# Designing a minibinder against an ABM domain protein

The target is an ABM domain-containing protein from Rhodobacterales, and the sequence used may be a single domain of it. The binding site combines a strand with neighboring helices and loops.

Target sequence: MFVVTVTFTLKPGKRSAFLPLMVENASTSLRGEPGCQQFDVCLGDDPETVFLYEVYDDSMAFSAHLESAHFQSFDTAVADMIATKVVHQYSEVIR

Starting minibinder, 64 residues: MRLRPVSVTQRYEDNGEVIAIPEFEDDNGRPHYAELRLRRDSPAAKNVIRLFARGYDIIMEALQ

A model of the two together, with the target as the first chain:
Amino acid sequence: MFVVTVTFTLKPGKRSAFLPLMVENASTSLRGEPGCQQFDVCLGDDPETVFLYEVYDDSMAFSAHLESAHFQSFDTAVADMIATKVVHQYSEVIR
Amino acid sequence: MRLRPVSVTQRYEDNGEVIAIPEFEDDNGRPHYAELRLRRDSPAAKNVIRLFARGYDIIMEALQ
């Protein structure tokens, strides 16, 4: 079990354009990647922040996600909307 | 000494560059950082998180 969290800080006013693309990437991953177990898109009170909680079988499954055509298309499409992106990974998960 | 990957911060600049800052932790719990200034559309910028997720040593070799 391999957990990834992502925090996007978006350029002002970009969340409305970013969200449909992020949701499509998340849903495509869940439907099409056998190693993607969970992909949550989380919104808090900050209108410029989007948080992702992602669960994969292992780090190889996460690598496969990053190499996928749907991720690469998403990544290219949103690049000019992002101010910062912070990715954390966790290989040990206690349930 | 083994360096455990912790995070990658990417700052997107208006000039078409991305500043990537991978963070690692050593066996004593001390942080280690690198800083990569990359063209946003370059293979390195597109792959930095993938390489980080698989290979902390691969990223550090690419810096040198």

At the outset, the binder's first strand pairs with the target strand A83–Q89, while its first helix lies against target F62, S63, L66 and E67. All structures and outcomes here are computed predictions, with no experimental measurement behind them.

Each mutant is compared with the parent sequence, meaning the best design so far. Changes always refer to binder residues.

## 1. What follows from T9F, Q10E, R11V and A53L?

The mutant ranks far lower and is set aside. In the parent, binder T9 touches target V86, Q10 makes a backbone hydrogen bond to target K85, and A53 meets target F62. The mutant cannot be placed reliably, so its contacts offer no explanation.

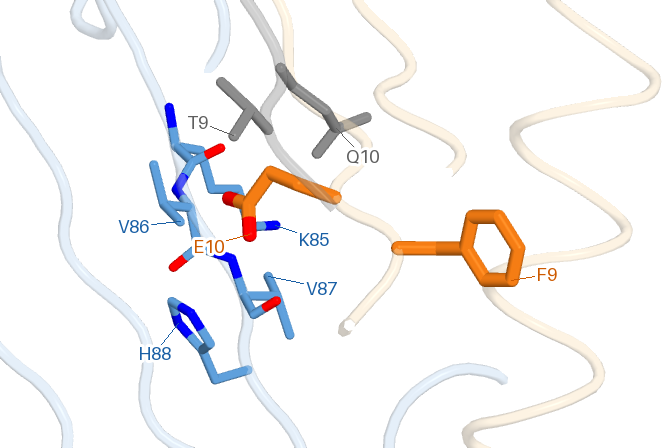
Q10E and T9F, overlaid on the parent's pose near target K85–H88, with old side chains gray, new ones orange and target residues blue. Each close-up shows one of several predicted models, with close polar atoms joined by dashes; the discussion ignores those that don't recur across predictions.

## 2. How do V8L, I21T and I58A fare?

The ranking is essentially unchanged, and the parent stays. Binder position 8 keeps its hydrogen bond to target V87, a backbone interaction that valine and leucine can both supply. Positions 21 and 58 have no lasting target contact before or after.

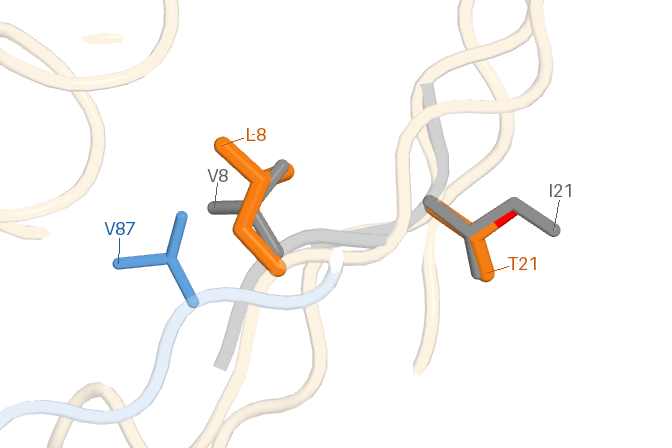
V8L and I21T, shown with target V87.

## 3. What do Y12F, D14E, I49D and R50M do?

The mutant ranks about level with the parent, which is retained. Binder positions 14 and 50 lose their salt bridges to target K11 and E67. Binder D49 gives up contact with target F62 and V87 but forms a salt bridge to K85, and binder F12 keeps the backbone bond to target A83. Gains and losses may cancel.

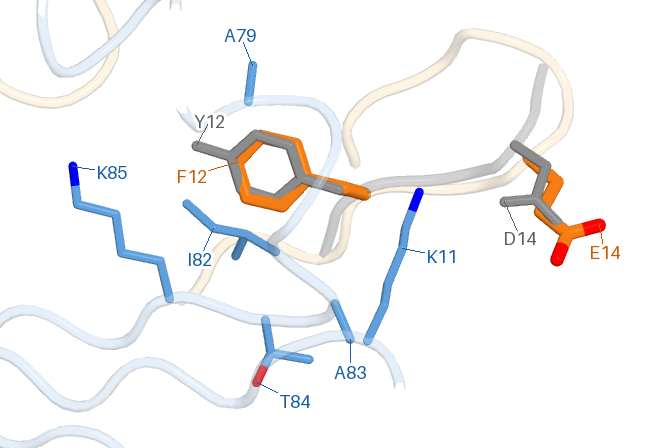
Y12F and D14E beside target K11, A79, I82 and A83.

## 4. What happens with V8L, T9V, Y12F and I49D?

The modelled interface improves, and this mutant becomes the parent sequence. The strand's backbone bonds persist. Binder V9 rests on target V86, and F12 on target I82 and A83, though no longer on A79. Shedding two hydroxyl groups may suit these nonpolar partners. Binder D49 trades hydrophobic contacts for a salt bridge to target K85, close to the like-charged D75. No single change can be credited.

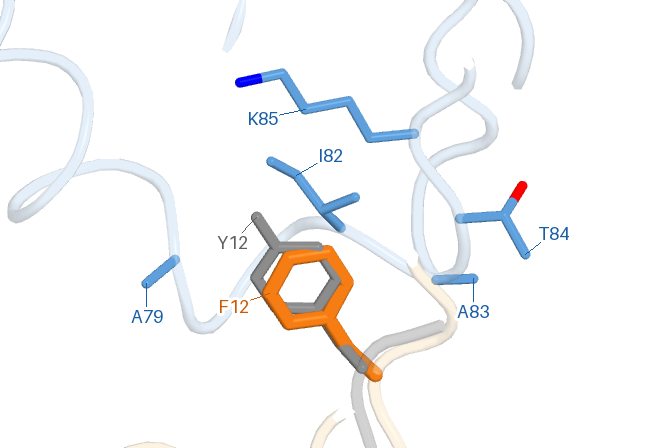
Y12F beside target A79, I82 and A83.

## 5. What is the effect of V9T, E35R, R40K and I58A?

The ranking hardly moves, so none is adopted. Binder T9 touches target V86 as valine does, and K40 preserves the salt bridge to target D80 without arginine's close approach to target K11. Positions 35 and 58 make no stable target contact. The similar side chains at 9 and 40 appear to do similar jobs.

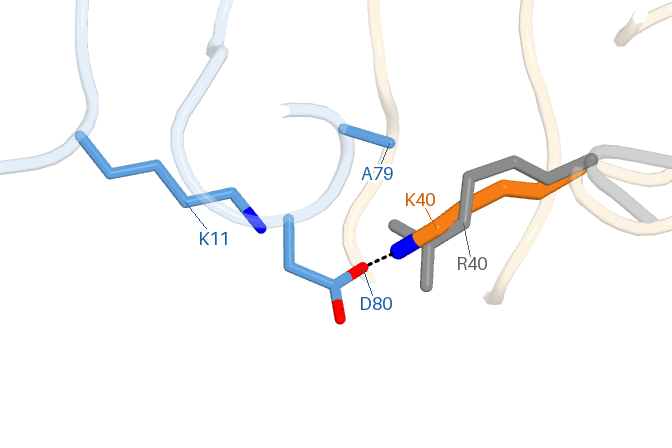
R40K near target K11, A79 and D80.

## 6. How does the complex respond to A44L, D49L and I58A?

This mutant is predicted to bind more tightly and becomes the parent sequence. Binder L49 nestles against target L66 and V87, replacing an aspartate that pairs with target K85 but sits near D75. Hydrophobic packing plausibly outweighs that mixed electrostatic arrangement. Binder positions 44 and 58 form no lasting target contact, though they could contribute indirectly.

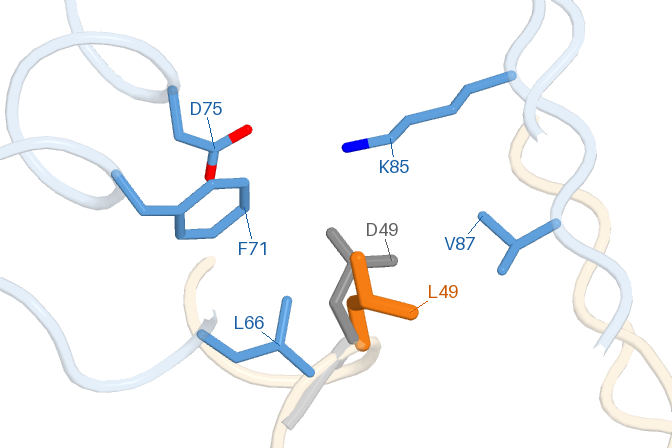
D49L among target L66, F71, D75, K85 and V87.

## 7. What comes of E25V, L49D and A53S?

The modelled interface deteriorates, and the parent stands. Binder position 49 exchanges its nonpolar contacts for the charged surroundings of target D75 and K85. Binder S53 only grazes target F62, where alanine sits snugly. Both changes put polar groups by a hydrophobic patch, a likely cost. Position 25 stays clear of the target.

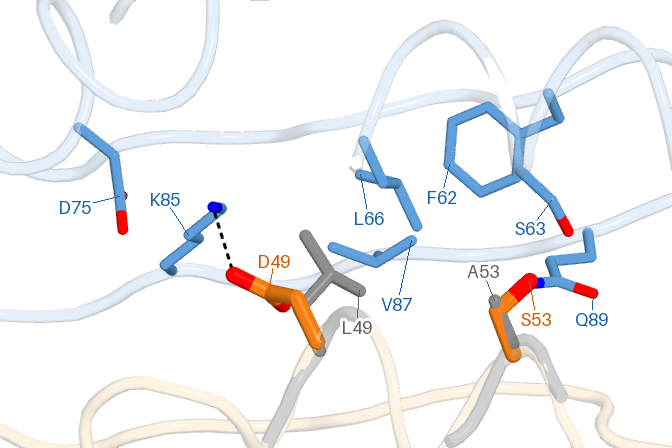
L49D and A53S with target F62, L66, D75, K85 and V87.

## 8. Where do V9I, R40L, L49S and F52L rank?

They rank far worse and are dropped. Binder L40 touches target A79 but cannot form arginine's salt bridge to D80. The small, polar binder S49 merely brushes target L66 and loses V87. These losses are the likelier causes, since binder I9 and L52 still reach target V86 and Q89.

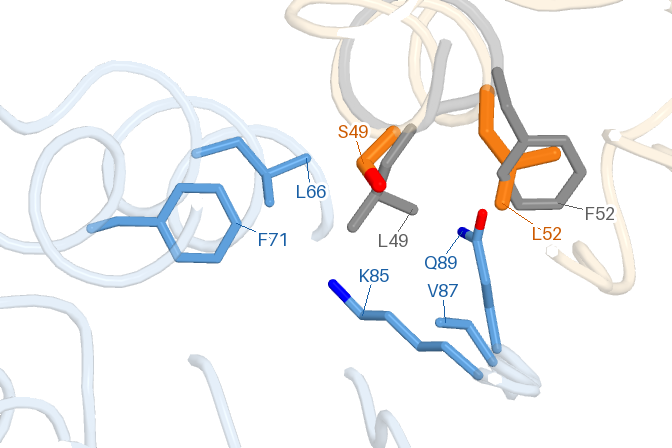
L49S and F52L near target L66, K85, V87 and Q89.

## 9. What results from Q10R, L49D and A53S?

The mutant is predicted to bind more weakly and is not kept. Binder positions 49 and 53 lose the same packing as in mutant 7, which strengthens the suspicion against that pair. Binder R10 retains the backbone bond to target K85 and leans on that lysine, but brings a like charge close.

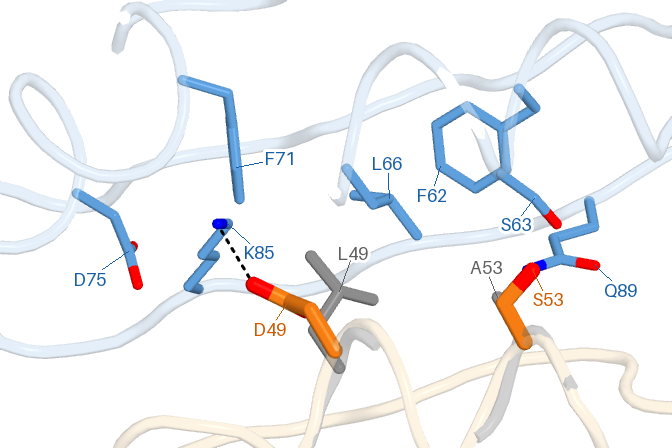
L49D and A53S beside target F62, L66, D75 and K85.

## 10. How do P5L, V6S, Q10V and R40H affect the design?

It ranks much lower, leaving the parent in place. There, binder V6 and Q10 bond to the backbone of target Q89 and K85, and binder R40 pairs with target D80. The mutant's position is too uncertain to show which of these interactions suffers.

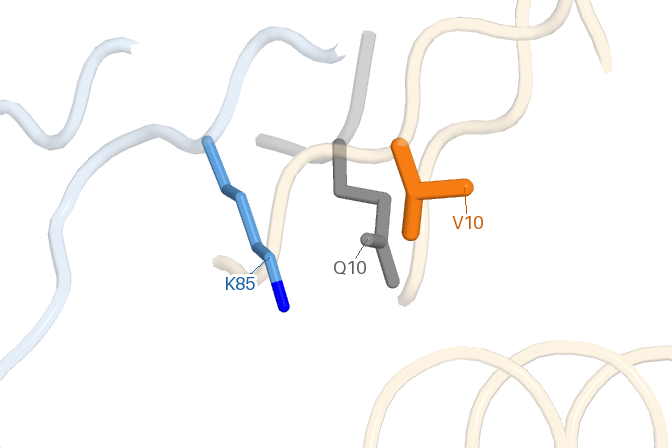
Q10V, overlaid on the parent's pose beside target K85.

## 11. What do V6T, S7L and L49F bring?

They are predicted to destabilize the complex greatly and are discarded. Binder T6 keeps its backbone bond to target Q89, and L7 still meets target H88. Binder F49 reaches target F62, F71 and K85 as well as L66 and V87. The contacts do not explain the drop, although the larger ring might crowd the site.

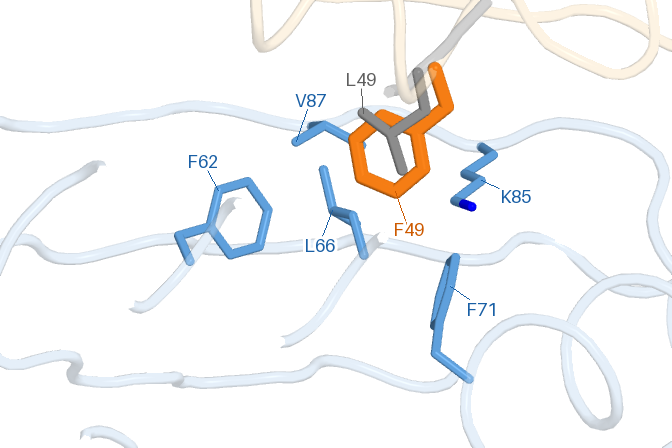
L49F among target F62, L66, F71, K85 and V87.

## 12. What happens with V9I, R11S and F12Y?

The modelled interface deteriorates sharply, so the parent remains. Its V9, R11 and F12 lie against target V86, T84 and I82 respectively. No dependable pose emerges for the mutant, leaving the cause unresolved.

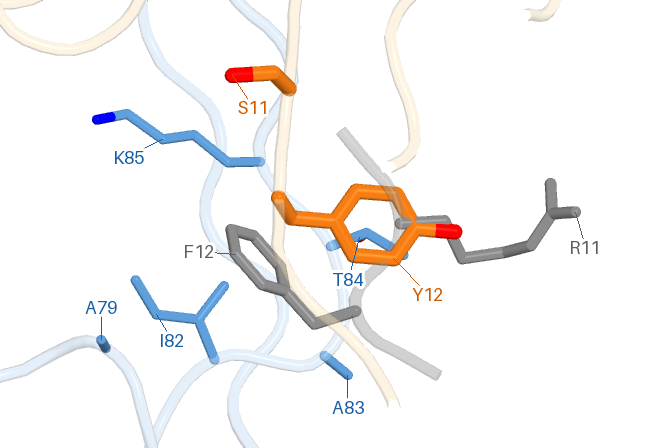
F12Y and R11S, overlaid on the parent's pose near target I82, A83 and T84.

## 13. How do L8F, R40H and R54A compare with the parent?

Much weaker binding is predicted, and the changes are rejected. Binder F8 adds packing against target V87, but positions 40 and 54 lose their salt bridges to target D80 and E67. Removing both charge pairs may account for the result.

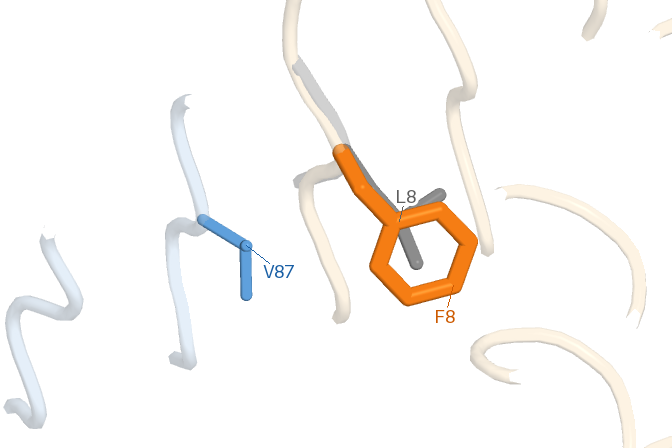
L8F next to target V87.

## 14. What follows from L8E, F12M and R54D?

The mutant ranks far worse and is set aside. The backbone bonds at binder positions 8 and 12 survive, but M12 no longer packs against target A83. Binder D54 cannot pair with the equally negative target E67. Binder F52 and A53 also lose their contacts with target Q89 and F62, suggesting that the helix sits less well.

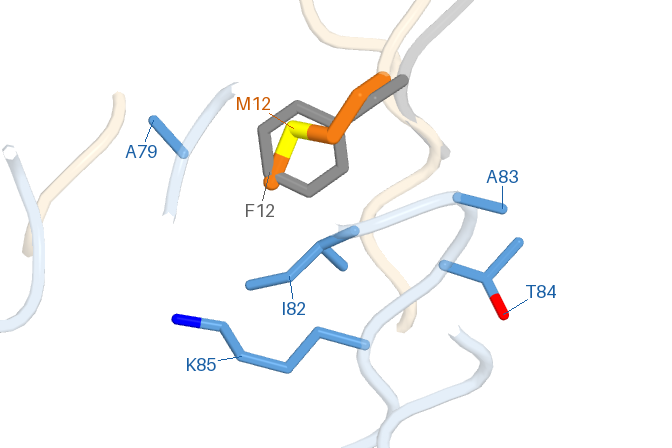
F12M beside target A79, I82 and A83.

## 15. What is the effect of N28D, Y33E and A53L?

The set is predicted to destabilize the complex and is not adopted. Binder L53 still contacts target F62, positions 28 and 33 remain away from the interface, and binder F12 loses its packing with target A83. The contacts give no clear cause; extra bulk at 53 or a disturbed binder fold are possibilities.

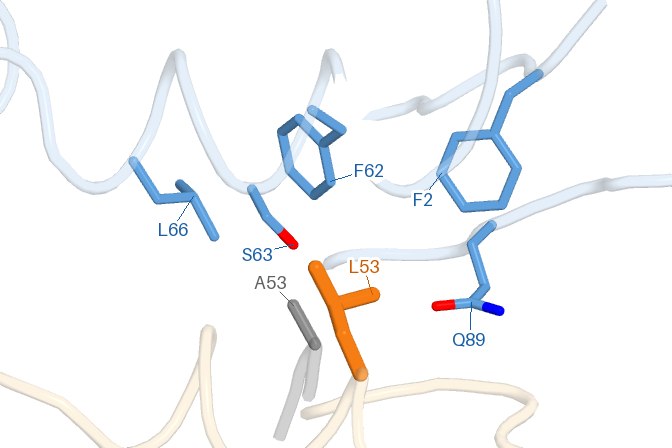
A53L near target F2, F62, S63, L66 and Q89.

## 16. How do P5L, R40F, K46N and F52L fare?

They rank far lower, and the parent is retained. Binder F40 touches target A79 instead of pairing with D80, and binder L52 loses target Q89. The unchanged binder L49 also comes away from target L66 and V87, so the disruption seems to spread along the helix.

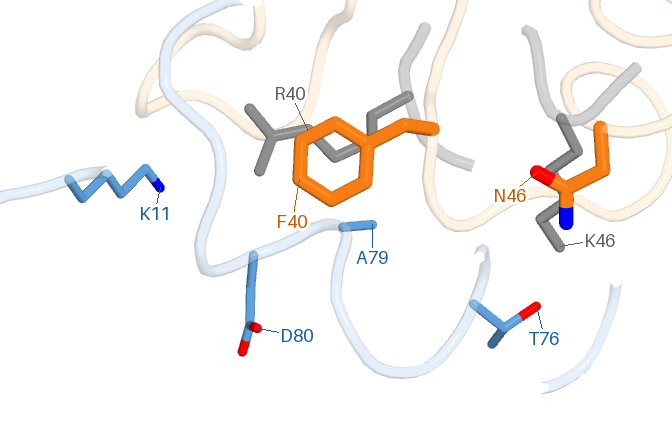
R40F and K46N near target K11, T76, A79 and D80.

## The resulting design

The best design is mutant 6, which ranks far higher than the start and has a confidently predicted interface. Relative to the start, it carries V8L, T9V, Y12F, A44L, I49L and I58A.

Final sequence: MRLRPVSLVQRFEDNGEVIAIPEFEDDNGRPHYAELRLRRDSPLAKNVLRLFARGYDAIMEALQ

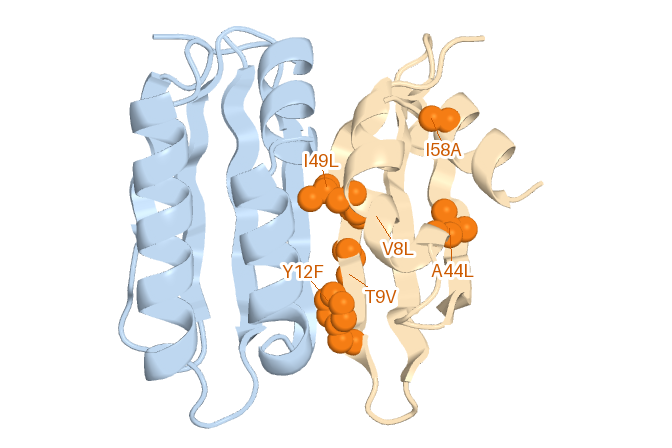
The final complex, with the target pale blue, the binder pale orange and side chains that differ from the start as orange spheres.

## What this target wants from a binder

The predictions favor a binder strand whose positions 6, 8, 10 and 12 hydrogen-bond to the backbone of target Q89, V87, K85 and A83. Valine or threonine at binder position 9 suits target V86, and phenylalanine at 12 suits target I82 and A83.

On the binder helix, they favor leucine at 49 against target L66 and V87, phenylalanine at 52 against target Q89, and a small alanine at 53 against target F62. Positive side chains at binder positions 40 and 54 complete the interface by pairing with target D80 and E67.

The predictions argue against removing those charges, replacing binder L49 with a polar or aromatic residue, or substituting F52 or A53. Because every mutant combines several changes, these preferences for individual positions remain inferences.